# Editing a minibinder against E. coli 2Fe-2S ferredoxin

The target was the 2Fe-2S ferredoxin of Escherichia coli.

Target sequence: PKIVILPHQDLCPDGAVLEANSGETILDAALRNGIEIEHACEKSCACTTCHCIVREGFDSLPESSEQEDDMLDKAWGLEPESRLSCQARVTDEDLVVEIPRYTINHAREH

Starting binder: PPPLSEEERKEEFRRERRAARNPGPAAKRLRLALPDERFERMAAEYRTNEELIREVYRILLERLERVDQ

The predicted pose of the binder on its target:
């Protein structure tokens, strides 16, 4: 299936269209295509630097674990369709994904 | 409005996530049929990537057609 990455000024200013394999994480597909989503905890579900928002296709992804949900609670810009890209495995439906501009170190901003 | 506690925020978020996983067909159809402000803003600001915008709309239309089934 395809993953459309919406434009992100630092990672892919013009956006990108990626081809992903079923069962591949969103993070792995992005990295394979040169879109270097941050993953400070090395995909261990222990940080929020790989946070992304699945604008289309969220309901097609395997359900997030409680560990992922607990970690997402700390993410900047959290939305109901937020996932950690290192945990979200692509199935057979196309996705539209937004990468937030800011990460966890902005959680203290008011 | 009063600030939510951490537990109240987690519960609200989990509730919203469950709703996002199981949208009713009418609600999903309405969302897919309306212009998305993100995409409209992107088109206005990043006119040089019309192919990306077209691909996003293709995905939206295909998903809208599947909702009818």
């Amino acid at each position: 299936p395809k993953i459309v990455i919406l434009p992100h000024q630092d990672l892919c200013p013009d956006g990108a269209v990626l081809e992903a394999n079923s069962g591949e994480t969103i993070l792995d597909a992005a990295l394979r295509n040169g879109i270097e989503i941050e993953h400070a905890c090395e995909k261990s579900c222990a940080c929020t630097t790989c946070h992304c928002i699945v604008r289309e296709g969220f309901d097609s992804l395997p359900e997030s674990s409680e560990q992922e949900d607990d970690m997402l609670d700390k993410a900047w810009g959290l939305e109901p369709e937020s996932r950690l890209s290192c945990q979200a495995r692509v199935t057979d439906e196309d996705l539209v994904v937004e990468i937030p501009r800011y990460t966890i170190n902005h959680a203290r901003e008011h | 409005p009063p600030p939510l506690s951490e537990e109240e925020r987690k519960e609200e978020f989990r509730r919203e996530r469950r709703a996002a996983r199981n949208p009713g067909p009418a609600a999903k159809r309405l969302r897919l049929a309306l212009p998305d402000e993100r995409f409209e803003r992107m088109a206005a600001e990043y006119r040089t990537n019309e192919e990306l915008i077209r691909e996003v709309y293709r995905i939206l239309l295909e998903r809208l057609e599947r909702v009818d089934q």

Nothing was measured in a lab: every structure and every effect described here was a computed prediction.

## 1. A20L/Y46F

This variant enlarged binder A20 in helix 1 and removed the hydroxyl from Y46 in helix 2. Their original contacts were unknown, because the starting binder, the first template, could not be placed reliably on the target. Predicted affinity stayed about level. The variant's placement was also uncertain, and neither edit was kept.

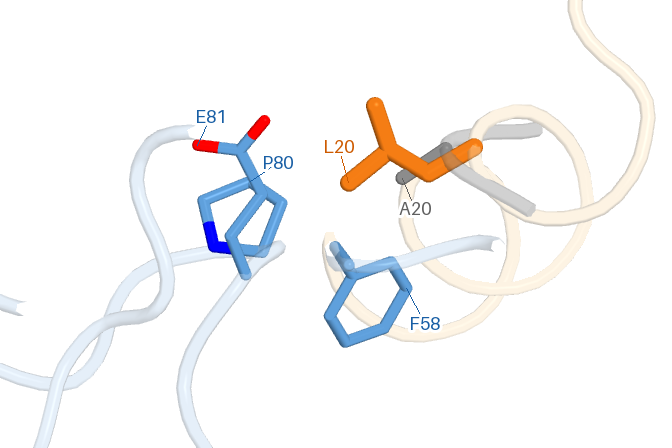
Binder edit A20L, with the old side chain in gray, the new one in orange, and target F58, P80 and E81 in blue. These views use one predicted model apiece and draw its polar contacts as dashes; a bond that most other predictions lack is treated as absent in the text.

## 2. R21N/R31E/R38W

Three binder arginines with unknown partners were replaced, one in helix 1 and two in helix 2. The binder was predicted to bind much as before. Shedding this much positive charge produced no clear binding mode, and the template stayed.

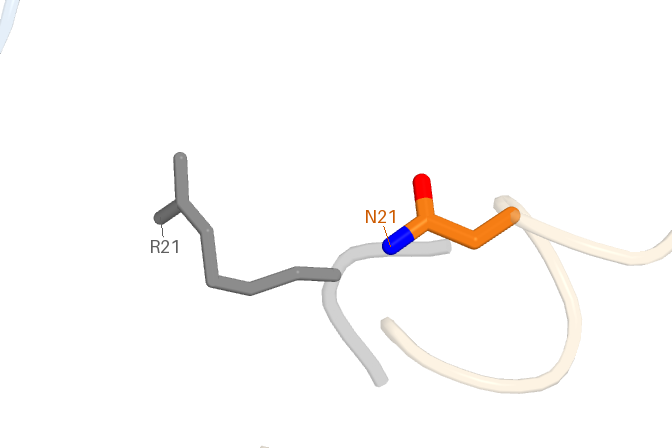
Binder edit R21N, with the old binder overlaid on the new pose and no target residue near enough to draw.

## 3. R9Y/K28H

Binder R9 in helix 1 and K28 in helix 2 traded long, basic side chains for rings. The prediction was essentially no change in affinity. There were still no trustworthy contacts to interpret, and both edits were dropped.

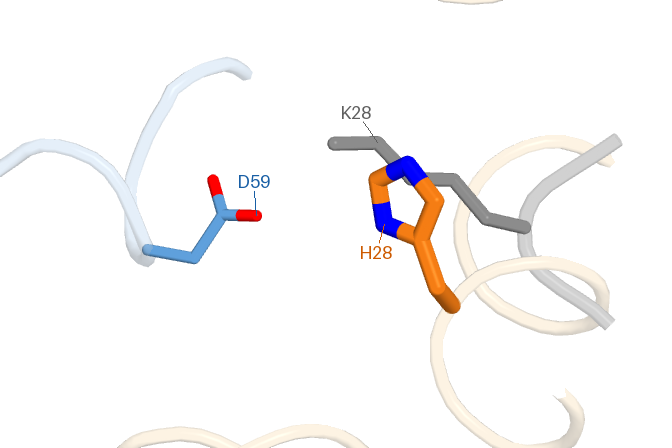
Binder edit K28H, shown with target D59.

## 4. R9K/R21M/E55V

In helix 1, binder R9 kept its charge as lysine and R21 became methionine, while E55 in helix 3 became valine. This was expected to leave the binder less able to bind than the template. Without a dependable complex, the loss could not be traced to any one edit, and none was kept.

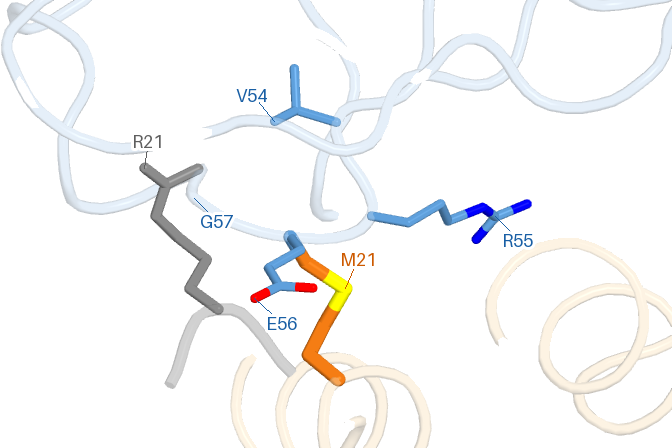
Binder edit R21M near target V54, R55, E56 and G57, with the old binder overlaid on the new pose.

## 5. E12W

Binder E12 in helix 1 went from an acid to a large aromatic. The template's predicted affinity was retained. Tryptophan alone did not settle the binder onto the target, and the template stood.

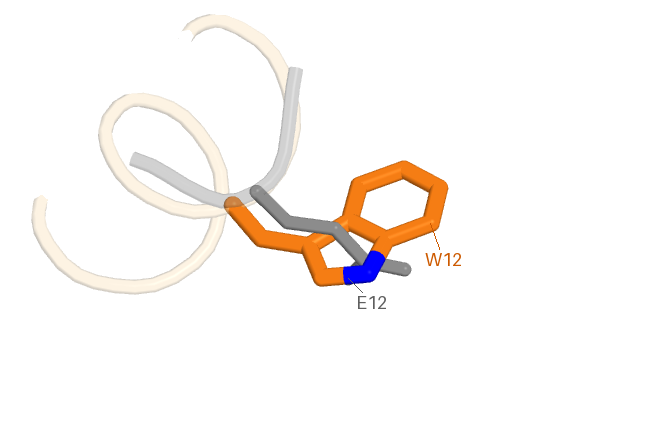
Binder edit E12W, with no target residue close enough to show.

## 6. E16M/E55D

Binder E16 in helix 1 lost its charge, and E55 in helix 3 was shortened by one carbon. The pair made modelled binding worse and was discarded. Placement remained uncertain, so contacts offered no explanation.

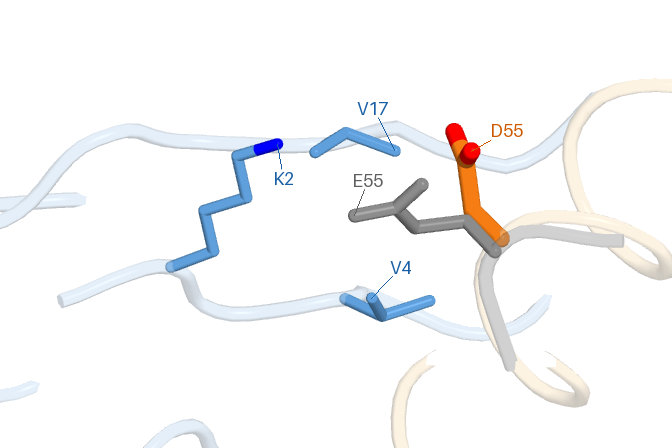
Binder edit E55D, shown with target K2, V4 and V17.

## 7. F13L/R17H/K28R

This variant shrank binder F13 and R17 in helix 1 and swapped one base for another at K28 in helix 2. No real change in affinity was predicted. The binder still lacked a convincing position, and the edits were set aside.

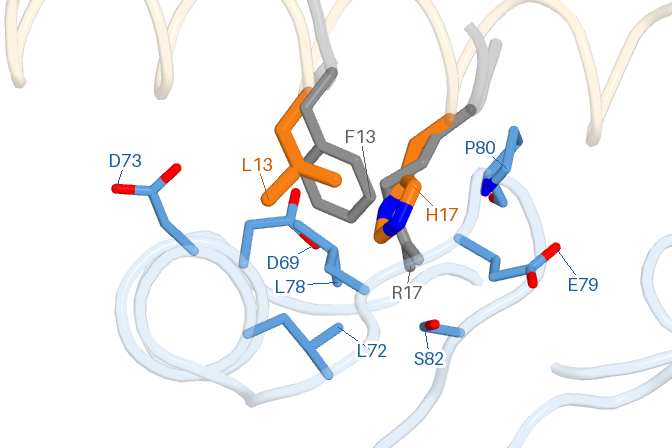
Binder edits R17H and F13L, with target residues including D69, L72, L78 and P80.

## 8. E55H/R63N/R66H

Three charged residues in binder helix 3 became largely neutral, polar ones. The variant was predicted to be less able to bind, so the template remained. No reliable contacts emerged, but all three losses so far had altered E55. That suggested both its charge and its reach mattered, although it was never edited alone.

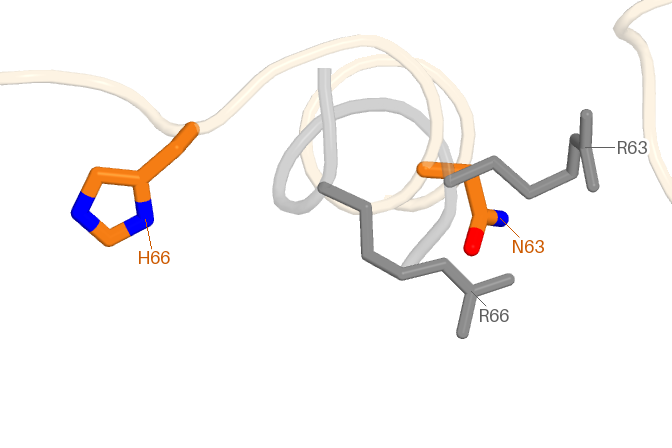
Binder edits R63N and R66H, with the old binder overlaid on the new pose and no target residue within drawing range.

## 9. E12W/T48P/L52V

Binder E12W returned alongside T48P, in the loop before helix 3, and L52V within that helix. None of the old residues had known partners. Predicted affinity improved, and this variant became the template.

The binder now had a credible position. Its P48 rested against target P7, its V52 lay on target G15 and A16, and its W12 only grazed target L78. Since E12W alone had been neutral, one or both of the other edits were probably needed. Proline may have stiffened the loop, while the compact valine may have let helix 3 approach a patch with very little side-chain bulk.

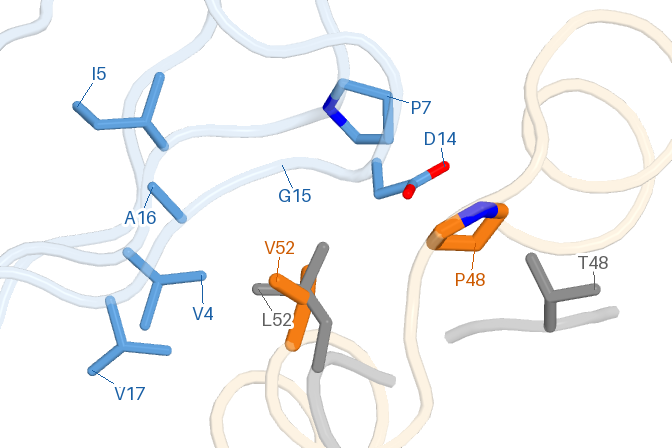
Binder edits L52V and T48P, with target residues including P7, G15 and A16.

## 10. A20L

Binder A20 in helix 1, which touched target F58, became leucine. The binder was predicted to bind about as well as the template, and the edit was not kept. Leucine held on to target F58 and also reached P80 and E81, while binder R66 lost its salt bridge to target E93. There was apparently room for a larger side chain, but no net benefit from filling it.

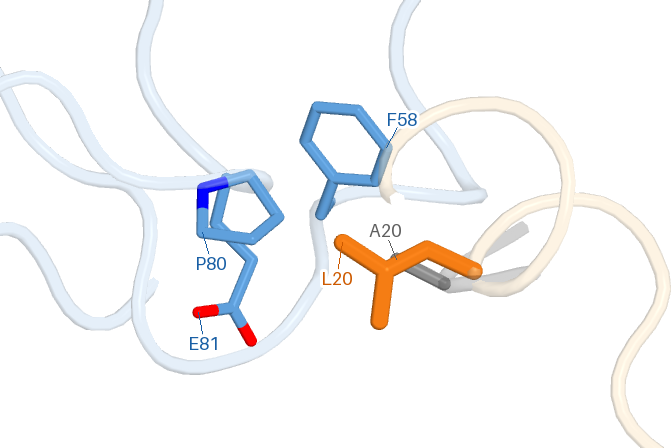
Binder edit A20L beside target F58, P80 and E81.

## 11. R17H/A20L/Y46F

Binder R17H joined A20L and Y46F. In the template, binder R17 lay against target F58, hydrogen-bonded to S64 and formed a salt bridge with D69. Binder A20 touched target F58, and binder Y46 touched target P7.

The prediction was a loss of affinity, and the template stayed. The variant could no longer be placed reliably. Giving up the salt bridge might have contributed in this combination, but no single edit could be blamed.

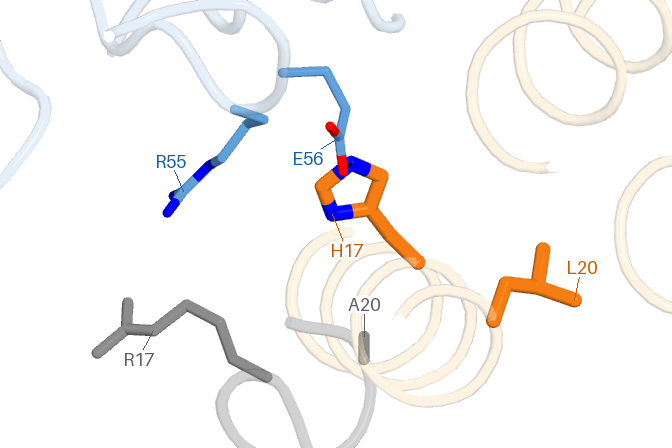
Binder edits R17H and A20L near target R55 and E56, with the old binder overlaid on the new pose.

## 12. R17H/A20L/L60I

The same two helix 1 edits were paired with L60I in helix 3, where binder L60 touched target E56. This was expected to leave the binder about as able to bind, and it was not adopted.

Binder H17 kept the contacts with target F58 and S64 and hydrogen-bonded to the backbone of P80, perhaps offsetting the lost salt bridge. Binder L20 again reached target P80 and E81, and binder I60 still touched target E56. R17H/A20L was therefore tolerable in at least one setting.

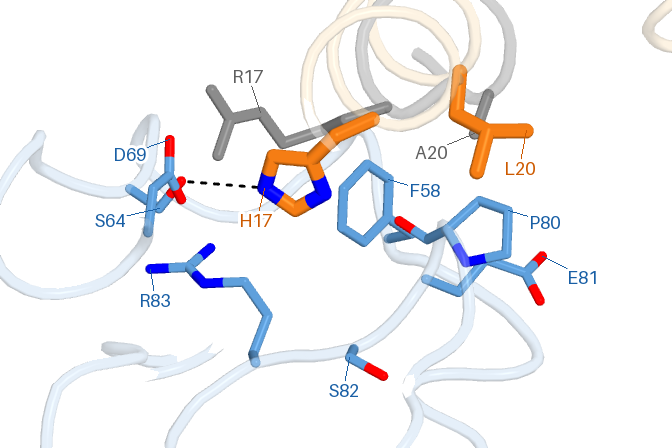
Binder edits R17H and A20L, with target residues including F58, S64, D69 and P80.

## 13. F13L/Y46F

Leucine replaced binder F13, which lay against target D69, L72, L78 and P80, and phenylalanine replaced binder Y46, next to target P7. Predicted affinity was roughly retained, and the template did not change.

Binder L13 reached only target L78, whereas binder F46 spread across target P7, Q9 and R101. A loss at one site may have cancelled a gain at the other, or neither edit mattered much.

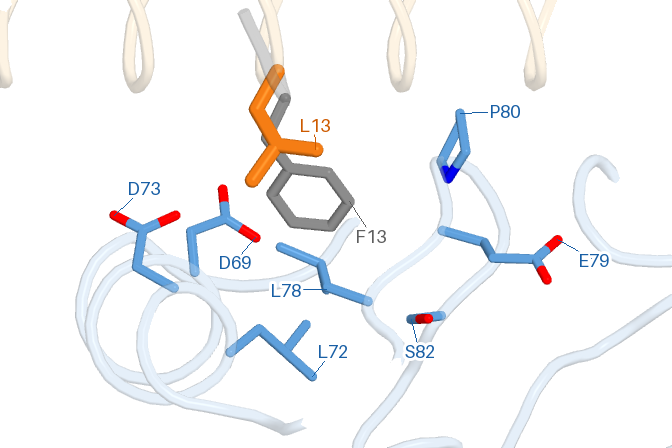
Binder edit F13L, with target residues including D69, L72, L78 and P80.

## 14. R17H/R31H/E37R

R17H, at the binder position facing target F58, S64 and D69, came with two helix 2 edits. Binder R31 had formed salt bridges with target E56 and E81, while binder E37 had no lasting contact. Together the edits made modelled binding slightly better, giving a new template.

Binder H17 stayed against target F58 and hydrogen-bonded to S64, D69 and the P80 backbone. Binder H31 leaned on target E56 and hydrogen-bonded to it, and binder R37 found no steady partner. Compact hydrogen-bonding rings seemed able to stand in for salt bridges at these acidic sites, though the small gain could not be assigned to one edit.

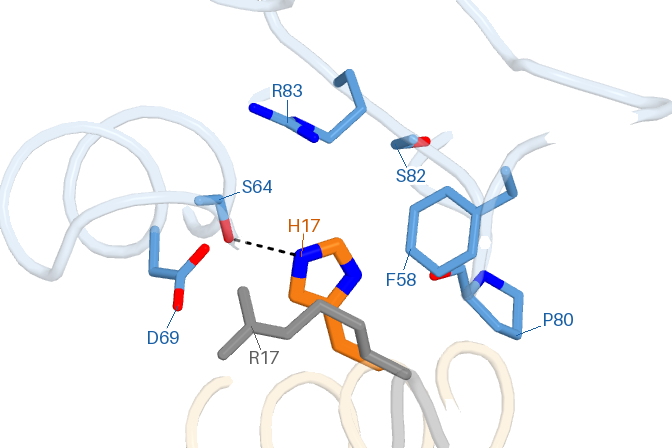
Binder edit R17H among target F58, S64, D69, P80, S82 and R83.

## 15. P35L

Binder P35 in helix 2, which had no persistent target contact, became leucine. The predicted gain of affinity was large, and the variant became the template.

Binder L35 settled against target R55. Salt bridges appeared from binder K28 to target E56 and from binder R38 to target E98, while binder V56 and L60 lost touch with target V96 and E56, respectively. Proline lacks the backbone NH used in helical hydrogen bonds, so leucine plausibly helped twice, by regularizing helix 2 and by covering the nonpolar stem of the target arginine.

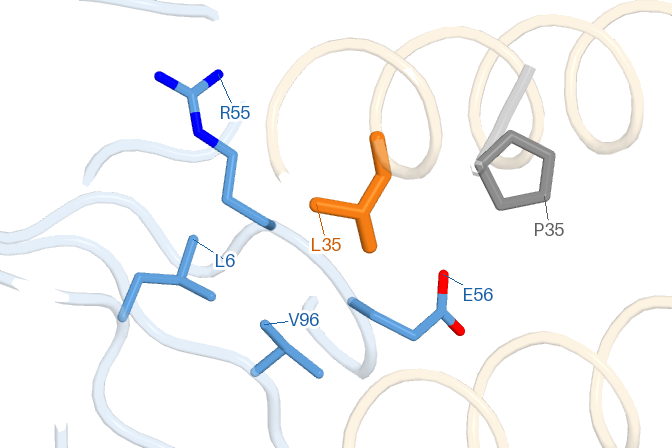
Binder edit P35L near target L6, R55, E56 and V96, with the old binder overlaid on the new pose.

## 16. A43I/Y46F

Both edits lay in binder helix 2. A43 had no steady target contact, while Y46 touched target P7 and Q9 and hydrogen-bonded to R101. The variant was predicted to be better able to bind, and both edits were kept.

Binder F46 gave up that hydrogen bond but added target P13 to P7 and Q9, and binder V56 picked up target V4. Binder I43 still made no lasting contact. A nonpolar ring suits a pair of prolines, yet Y46F had appeared earlier in neutral and worse variants. The gain may therefore have depended on the newer template, or on I43 altering packing within the binder.

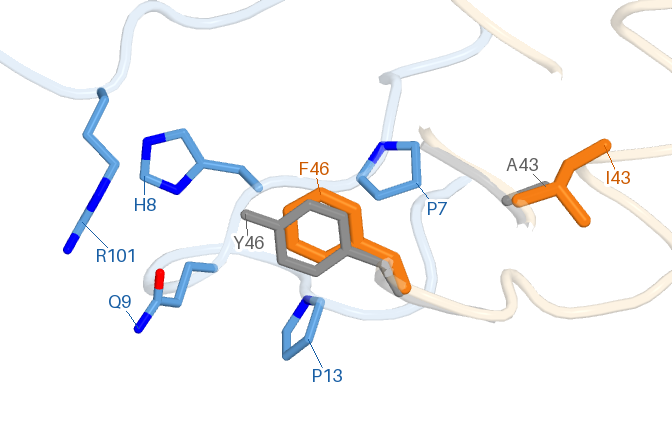
Binder edits Y46F and A43I, shown with target P7, H8, Q9, P13 and R101.

## The final design and what the target favored

The best design was variant 16, carrying E12W/R17H/R31H/P35L/E37R/A43I/Y46F/T48P/L52V. It had a confidently modelled interface and far better predicted binding than the start.

Final binder: PPPLSEEERKEWFRREHRAARNPGPAAKRLHLALLDRRFERMIAEFRPNEEVIREVYRILLERLERVDQ

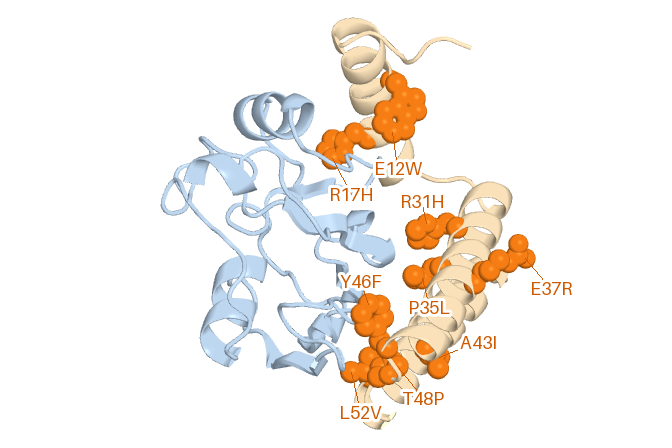
The whole final complex, with the target in pale blue, the binder in pale orange and side chains that differ from the start as orange spheres.

The predictions most clearly favored leucine over proline at binder position 35, against target R55. With less certainty about individual edits, they also favored nonpolar side chains along the target's N-terminal region: binder F46 and P48 on target P7, and a compact V52 on target G15 and A16.

In helix 1, binder F13 covered target L72, L78 and P80, although leucine was tolerated in combination. Binder H17 supplied hydrogen bonds beside target F58. Complementary charges surrounded these patches, pairing binder R14 with target E66, D70 and D73, binder K28 with target E56, binder R38 with target E98, and binder R63 and R66 with target E93.

The predictions argued against replacing binder E55, which formed a salt bridge with target K2 in the final model, since every variant that altered it fared worse. They also gave no reason to add bulk at binder position 20, where extra contact brought no computed gain.